How does an antibody grip a surface that offers small side chains and bare backbone in one place and a cluster of charges in another? That is the problem at this site on the bacterial motility quorum-sensing regulator, a GCU-specific mRNA interferase toxin. Our binder is an antibody Fv, with residues numbered sequentially along VH and VL. Every structure and binding outcome here is computed, not measured.

The target: MEKNTPHCKLADVQGLARVGKIRITKSAVIGAAALGFGPAAIVETLMSLDRRDFRKSMTTYADHRVWQDVYCAATEAGMVYLKLTVVDDVLVVSFKEL

The starting design: VH: QVQLQESGPGLVKPSETLSLTCTVSGFSVKWLSWHWVRQAPGKGLEWLGVIREAGKTKYNTPFTSRLTISVDTSKNQFSLKLSSVTAADTAVYYCARLSPRLKHHWGQGTLVTVSS VL: EIVLTQSPDFQSVTPKEKVTITCRASQSVGRNLHWYQQKPDQSPKLLIKHADRLLSGIPSRFSGSGSGTDFTLTINSLEAEDAATYYCQQFQGGKATFGQGTKLEIK

Co-folded model of the target and the binder:
Amino acid sequence: MEKNTPHCKLADVQGLARVGKIRITKSAVIGAAALGFGPAAIVETLMSLDRRDFRKSMTTYADHRVWQDVYCAATEAGMVYLKLTVVDDVLVVSFKEL
Amino acid sequence: QVQLQESGPGLVKPSETLSLTCTVSGFSVKWLSWHWVRQAPGKGLEWLGVIREAGKTKYNTPFTSRLTISVDTSKNQFSLKLSSVTAADTAVYYCARLSPRLKHHWGQGTLVTVSS
Amino acid sequence: EIVLTQSPDFQSVTPKEKVTITCRASQSVGRNLHWYQQKPDQSPKLLIKHADRLLSGIPSRFSGSGSGTDFTLTINSLEAEDAATYYCQQFQGGKATFGQGTKLEIK
Repeated sequence: MEKNTPHCKLADVQGLARVGKIRITKSAVIGAAALGFGPAAIVETLMSLDRRDFRKSMTTYADHRVWQDVYCAATEAGMVYLKLTVVDDVLVVSFKEL
Repeated sequence: QVQLQESGPGLVKPSETLSLTCTVSGFSVKWLSWHWVRQAPGKGLEWLGVIREAGKTKYNTPFTSRLTISVDTSKNQFSLKLSSVTAADTAVYYCARLSPRLKHHWGQGTLVTVSS
Repeated sequence: EIVLTQSPDFQSVTPKEKVTITCRASQSVGRNLHWYQQKPDQSPKLLIKHADRLLSGIPSRFSGSGSGTDFTLTINSLEAEDAATYYCQQFQGGKATFGQGTKLEIK
């Protein structure tokens, strides 16, 4: 399922990240590394997001009650697809070239 | 609080190597992306290249055979080497943090003249 | 490689008038387009990021618009201190490109 509104408010996501409540999947780390970025650039990209960068929210195949928010962000490497959710901490699920 | 400062010779002879260093204070050079940009007298800005996290580099296409950007984390510096210079390489050279995610930071620029 | 073409190259402008500068990208850059101001003998200064996000401390008379390939920088009521050269800049493929610049002078 998809929807055109964020499941989590961006300000709340950024608030959690600011206090270090953020985790990054191996897939996101690999995707960032392909663009020449380390974990710091992932966090900085998330902190720079604006609500106009939001594209969609979508459920996982495994659990239709779990929503993931998709952003397209401008970076030094070009436009980036960033997918995240909140499970106590922010979880960056994907970070890859758009 | 983050400051960048270029240093190096202001005069370089043709065919030699132009070598500049950018000293970063207030932030670790190990993280994020660090750029070199130049500006020939009376001309526009020309991006030269970048060194990113993990030491990965990208160079502007005309410079790929002559340009090396490197980082020295122990001195918190990153550097530019441009080989086989000609008078066309005379410019003000800037080191910079070009990041649409954060505030920009530029050095003050240093003029390098290529002349006999 | 993406080319950024600015228009005009040069403009002589009367204070308090509206100034419009355009930037055209040879390929879509989405909103990954940024505007700089450079005064004589100074380093460039970032004014606008992501096409239309004004940086803190930049006067509200500056604004930006556009996405994809066509972008505009607007100075709504020009002040004397706005005399400078303006550059658009983009990122793609881990590289950056600057436009050729637009020089504004006061009449």

VL Gly30 has no steady contact with the target. So if I introduce VL Gly30Tyr, does predicted binding go down? No, it goes up. The tyrosine lies against target Met79, and VH Lys56 now meets target Gly36. The ring probably helps by covering a nonpolar side chain that glycine cannot reach. This mutant becomes the current lead.

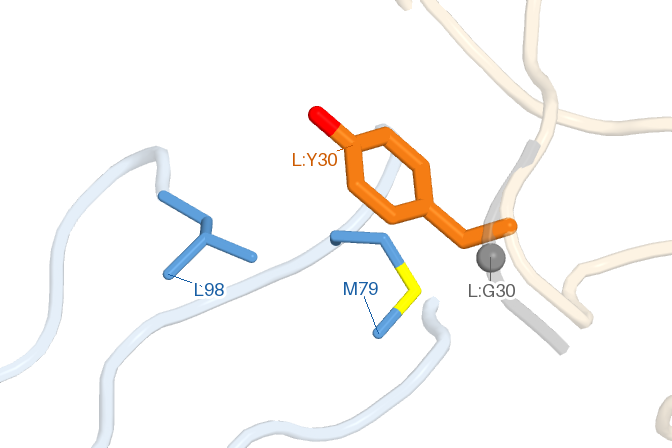
VL Gly30Tyr near target Met79 and Leu98, with the old side chain gray, the new one orange and target residues blue. Dashes in these pictures mark polar contacts in a single prediction; the text counts only contacts that most of the models share.

VL Asp52 forms a salt bridge with target Arg52, and VL Gly94 shares a backbone hydrogen bond with target Ala77. Would VL Asp52Ile/Gly94Arg make the binder better? Probably not; it looks far worse, with no reliable placement on the target. Losing the charge pair or crowding the backbone contact could each be responsible.

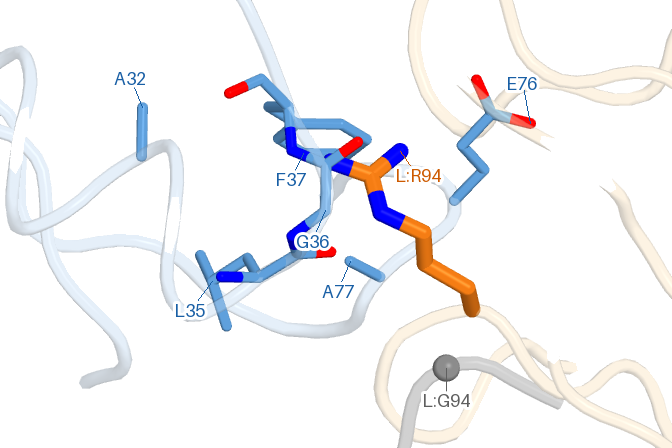
VL Gly94Arg, overlaid on the earlier pose, near target Gly36, Glu76 and Ala77.

VL Gln92 hydrogen-bonds to the backbone of target Met79. True or false: VL Gln92Ala would boost predicted affinity. False; it falls sharply, and no convincing complex emerges. Alanine's methyl group cannot make that bond, which suggests the glutamine helps anchor CDR-L3.

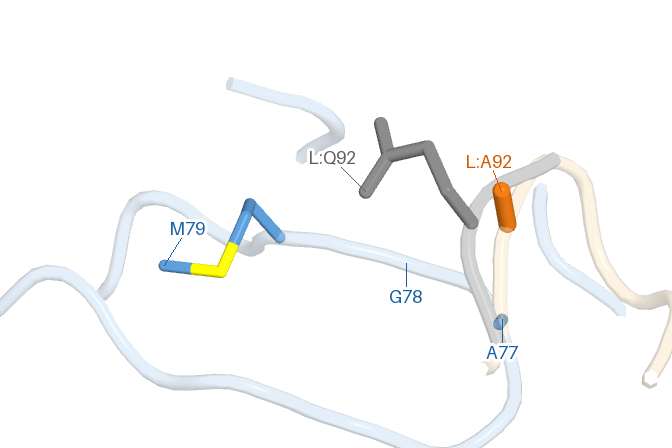
VL Gln92Ala, overlaid on the earlier pose, beside target Ala77, Gly78 and Met79.

VH Leu98, in CDR-H3, only grazes target Glu76. If I introduce VH Leu98Phe, does modelled binding go down? Yes, it drops. The binder shifts, leaving the ring just brushing target Glu44. VH Ser33 and VH Arg52 lose hydrogen bonds to target Glu76, which may account for the decline.

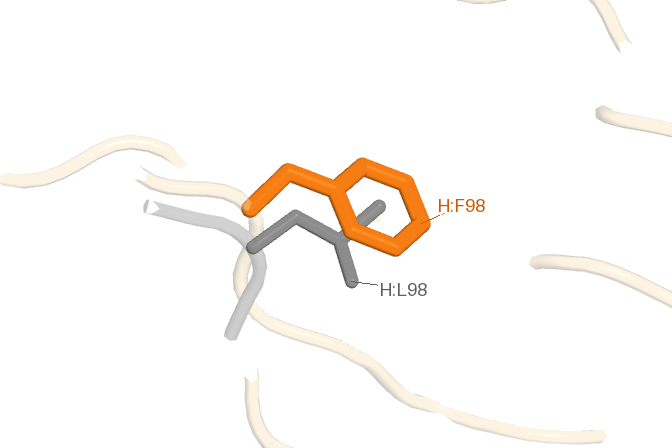
VH Leu98Phe, with no target residue close enough to be drawn.

VL Phe91 rests on target Thr75 and Glu76 and shares a backbone hydrogen bond with target Gly78. Would changing it along with that lightly engaged leucine, as VH Leu98Tyr/VL Phe91Ile, make the binder better? Probably not; it looks far worse. There is no trustworthy pose to inspect, and this pair alone cannot tell us which change is at fault.

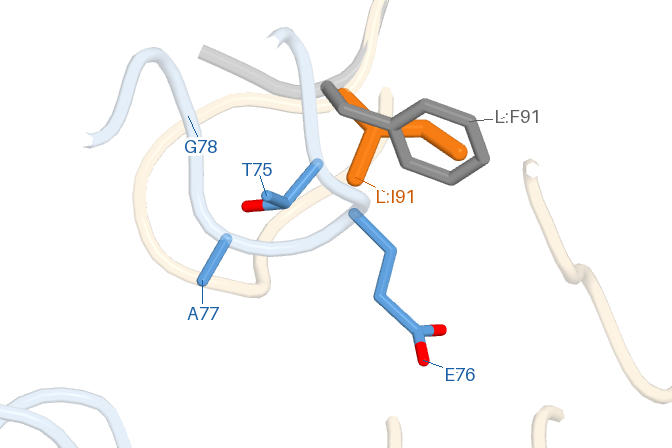
VL Phe91Ile, overlaid on the earlier pose, beside target Thr75 through Gly78.

VH Arg52 covers target Gly36 and Phe37 and holds target Glu76 by a salt bridge and a bond to its backbone. VH Pro100 skims target Ala74 through Glu76. True or false: VH Arg52Lys/Pro100Thr would raise computed affinity. False; it stays about level. Lysine keeps only the contact with target Gly36, while threonine hydrogen-bonds to target Glu76 and the Ala74 backbone. Gains may offset losses, and the current lead stays.

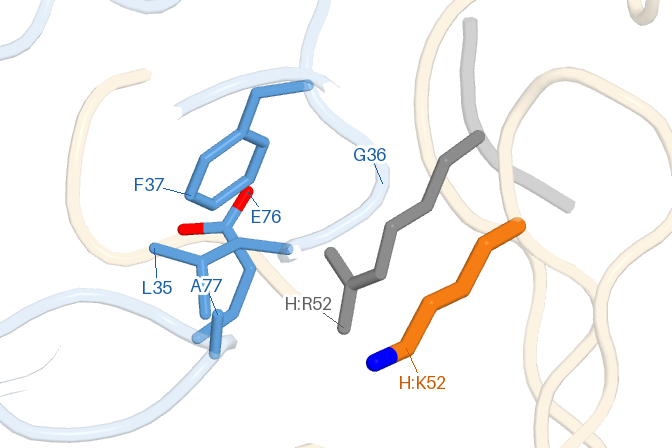
VH Arg52Lys near target Gly36, Phe37 and Glu76.

VL Gln92 and VL Gly94 bond to the target backbone at Met79 and Ala77, respectively. If I introduce VL Gln92Lys/Gly94Arg, does predicted binding go down? Yes, it drops steeply, and the binder finds no dependable position. Two long, positive side chains may disrupt this close approach, though their effects cannot be separated.

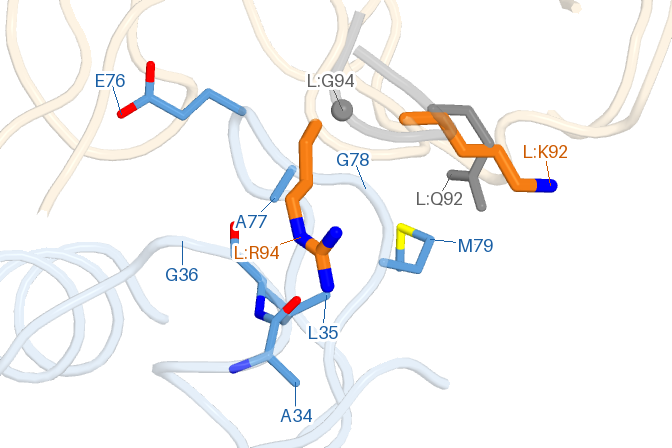
VL Gln92Lys/Gly94Arg, overlaid on the earlier pose, near target Gly36 and Glu76 through Met79.

VH Ser33 hydrogen-bonds to target Glu76, the same residue that VH Arg52 holds. Would VH Ser33Asn/Arg52Ala improve the binder? Probably not; it looks much worse and yields no credible complex. Two partners of that glutamate change at once, and alanine would presumably leave target Gly36 and Phe37 uncovered.

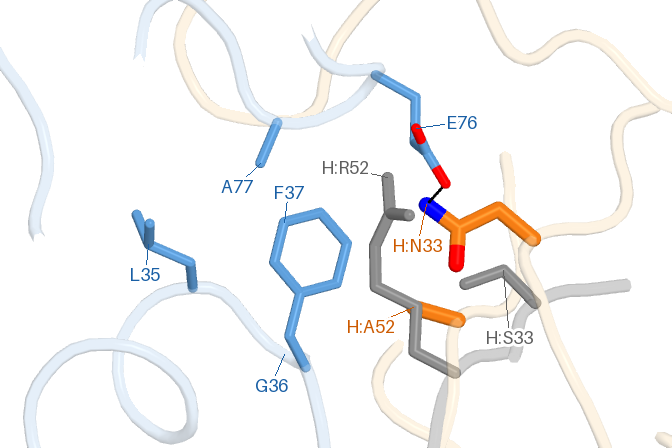
VH Ser33Asn/Arg52Ala near target Gly36, Phe37 and Glu76.

VH Arg101 lies along a target helix, against Glu44, Met47 and Ser48. True or false: VH Arg101Tyr would boost predicted affinity. True, it goes up. Tyrosine keeps target Glu44 and Ser48 and trades Met47 for Thr75, so its flat ring may fit better between helix and loop. The change joins the current lead.

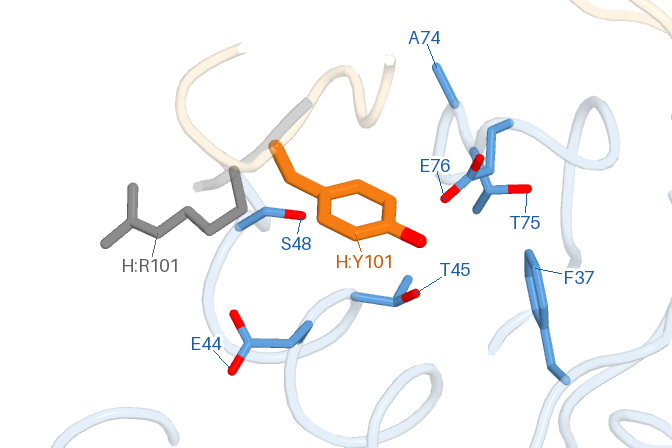
VH Arg101Tyr among target Glu44, Ser48 and Thr75.

VH Arg52 still spans target Gly36, Phe37 and Glu76. So if I introduce VH Arg52Gly, does computed binding go down? Yes, a long way, and the pose becomes uncertain. This single change suggests that the position needs a substantial side chain, without telling us whether bulk or charge matters.

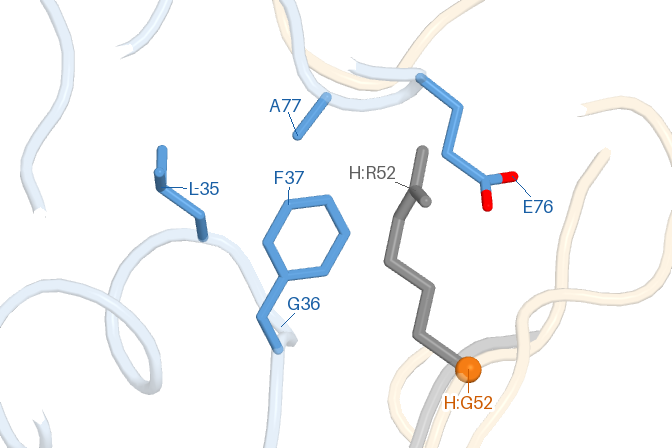
VH Arg52Gly, overlaid on the earlier pose, near target Gly36, Phe37 and Glu76.

Near that arginine in CDR-H2, VH Ala54 makes no lasting target contact. Would VH Arg52Phe/Ala54Leu make the binder better? Probably, yes. Phenylalanine covers target Gly36, Phe37 and Glu76 without a salt bridge. Leucine nestles against target Ala33 and Gly36 through Gly38, and both its backbone and that of VH Glu53 bond to the backbone of target Gly36. Nonpolar bulk seems to suit this glycine-rich loop, although neither change can claim the credit alone. Both carry forward.

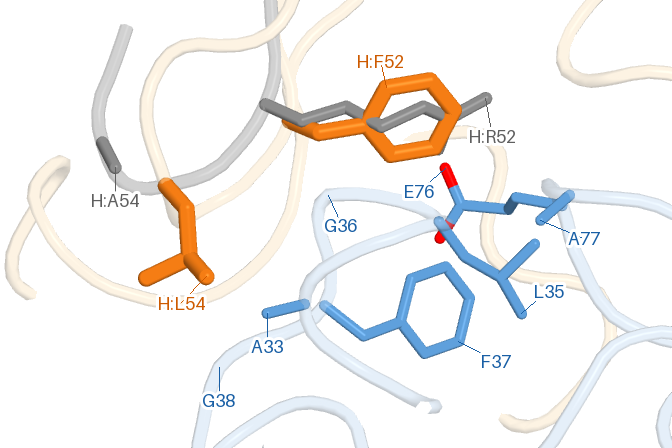
VH Arg52Phe/Ala54Leu beside target Ala33, Gly36, Phe37, Gly38 and Glu76.

The side chain of VH Glu53 hydrogen-bonds to the target backbone at Gly38, Ala40 and Ala41. True or false: VH Glu53Gln would increase modelled affinity. False; it goes down. Glutamine keeps the backbone link to target Gly36 and touches Phe37, but those side-chain bonds vanish, and VH Trp31 and VH Leu32 lose target Ala40. The start of a helix exposes backbone NH groups, which probably favor a carboxylate over a neutral amide.

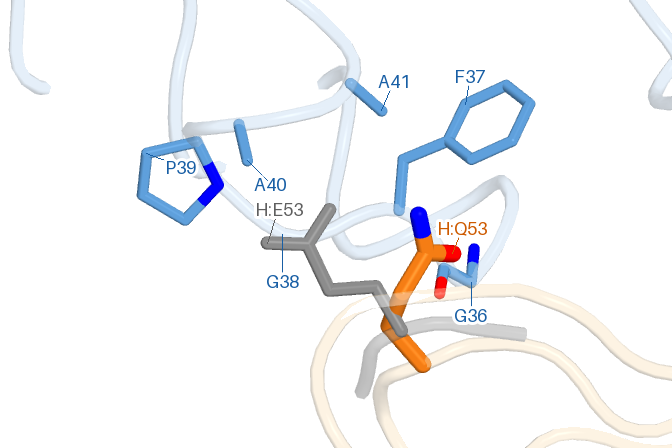
VH Glu53Gln beside target Gly36 through Ala41.

VH Leu54 covers target Ala33 and Gly36 through Gly38. If I introduce VH Leu54Ser, does predicted binding go down? Yes, it drops. Serine keeps the backbone bond and adds another hydrogen bond to target Gly36, but touches nothing else, and VH Phe52 loses target Glu76. An extra polar bond apparently cannot repay the lost packing.

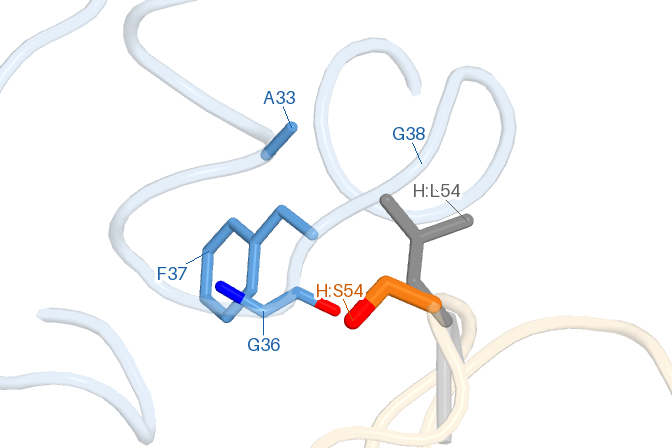
VH Leu54Ser near target Ala33, Gly36, Phe37 and Gly38.

VL Phe91 presses against target Thr75 and Glu76. Would VL Phe91Leu give a better binder? Probably not; it looks far worse. Leucine reaches only target Glu76, VL Asn32 loses its bond to the target Thr75 backbone, and VL Gly94 switches its backbone partner from target Ala77 to Glu76. The ring likely keeps these loops aligned, which may also bear on the earlier mutant with isoleucine here.

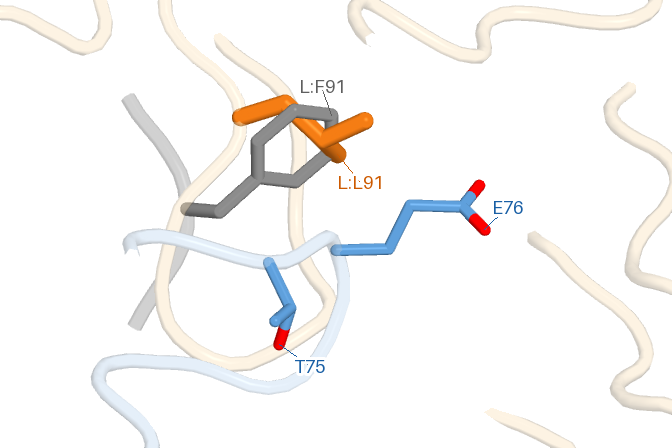
VL Phe91Leu beside target Thr75 and Glu76.

VH Leu32, in CDR-H1, sits against target Ala40, Ala41 and Glu44. True or false: VH Leu32Tyr would boost expected affinity. False; it stays roughly level. Tyrosine merely brushes target Glu44, but contacts appear elsewhere, including VH Phe52 with target Ala77 and VH Tyr101 with target Thr45. These may compensate, and the current lead keeps its leucine.

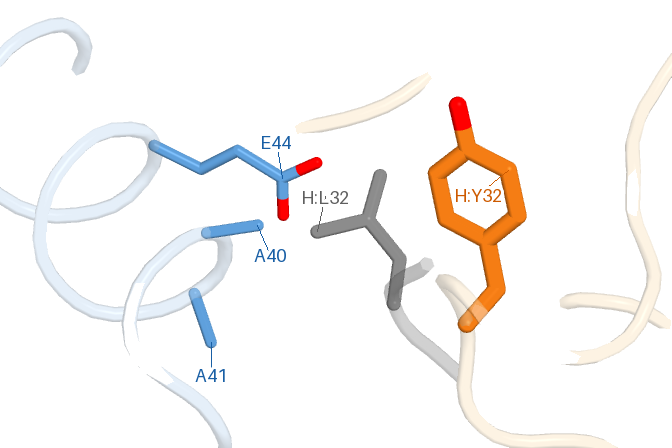
VH Leu32Tyr near target Ala40, Ala41 and Glu44.

If I instead introduce VH Leu32Glu against that same helical patch, does computed binding go down? Yes, it drops. The new carboxylate sits close to target Glu44 and Glu76, so repulsion is the likely cause. VH Trp31 also loses its contact with target Ala40, and VH Glu53 its hydrogen bond there.

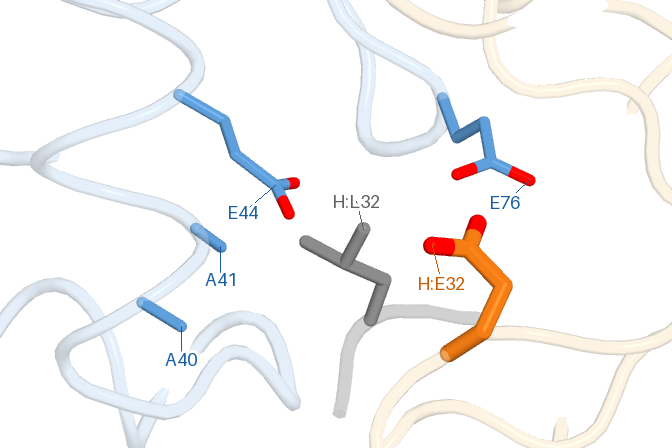
VH Leu32Glu near target Ala40, Ala41, Glu44 and Glu76.

VH Leu98 still makes only glancing contact with target Glu76. Would VH Leu98Tyr on its own make the binder better? Probably, yes. Tyrosine settles against that glutamate, and VH Pro100 meets target Glu44 and Ser48. Closer packing seems to outweigh the loss of two polar links, VH Ser33 to target Glu76 and VH Arg97 to target Glu44. The contacts do not establish why phenylalanine fares differently, since both the hydroxyl and the surrounding design differ. This mutant becomes the current lead.

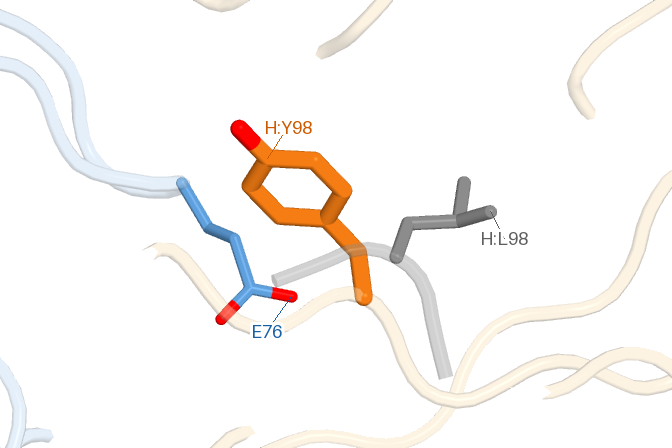
VH Leu98Tyr beside target Glu76.

VH Leu54 retains its backbone bond to target Gly36 and its packing over target Ala33 and Gly36 through Gly38. True or false: VH Leu54Gly would raise predicted affinity. False; it falls sharply. Glycine holds no steady contact, and a few gains elsewhere do not rescue it. As with serine, the result suggests that leucine's bulk matters here.

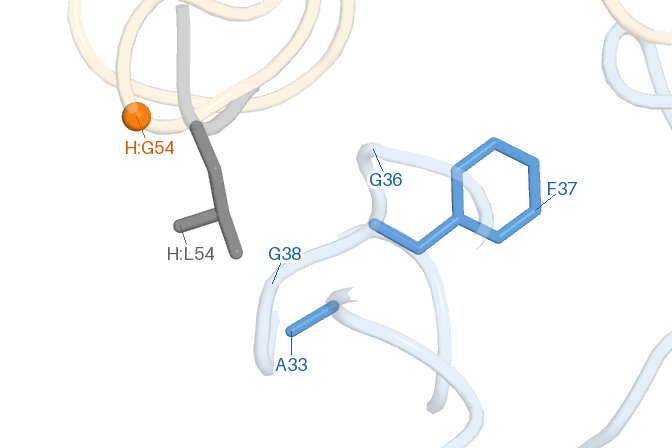
VH Leu54Gly near target Ala33, Gly36, Phe37 and Gly38.

The best design overall combines VL Gly30Tyr with VH Arg52Phe/Ala54Leu/Leu98Tyr/Arg101Tyr. It is predicted to bind far better than the start, with a confidently modelled interface.

Its sequence: VH: QVQLQESGPGLVKPSETLSLTCTVSGFSVKWLSWHWVRQAPGKGLEWLGVIFELGKTKYNTPFTSRLTISVDTSKNQFSLKLSSVTAADTAVYYCARYSPYLKHHWGQGTLVTVSS VL: EIVLTQSPDFQSVTPKEKVTITCRASQSVYRNLHWYQQKPDQSPKLLIKHADRLLSGIPSRFSGSGSGTDFTLTINSLEAEDAATYYCQQFQGGKATFGQGTKLEIK

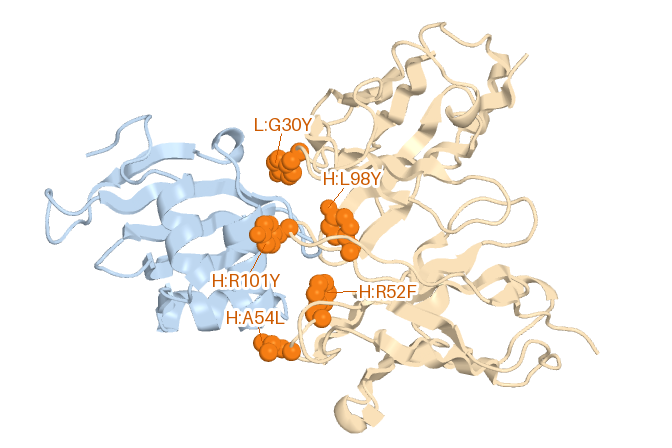
The whole final complex, with the target pale blue, the binder pale orange and side chains that differ from the start as orange spheres.

So what does this target want? Around its Gly36 loop, the predictions favor nonpolar bulk, supplied by VH Phe52 and VH Leu54, with the carboxylate of VH Glu53 capping the adjoining helix. They favor aromatic rings at VL 91 and VH 98 against target Glu76, the latter as tyrosine, and tyrosines at VH 101 along the helix and VL 30 over target Met79.

They also favor keeping glutamine at VL 92 and, on the weaker evidence of paired changes, VL Gly94 against the target backbone and VL Asp52 opposite target Arg52. VH 32 accepts leucine or tyrosine. What they advise against is an acid at VH 32, a neutral amide at VH 53, small residues at VH 52 or VH 54, and loss of the ring at VL 91.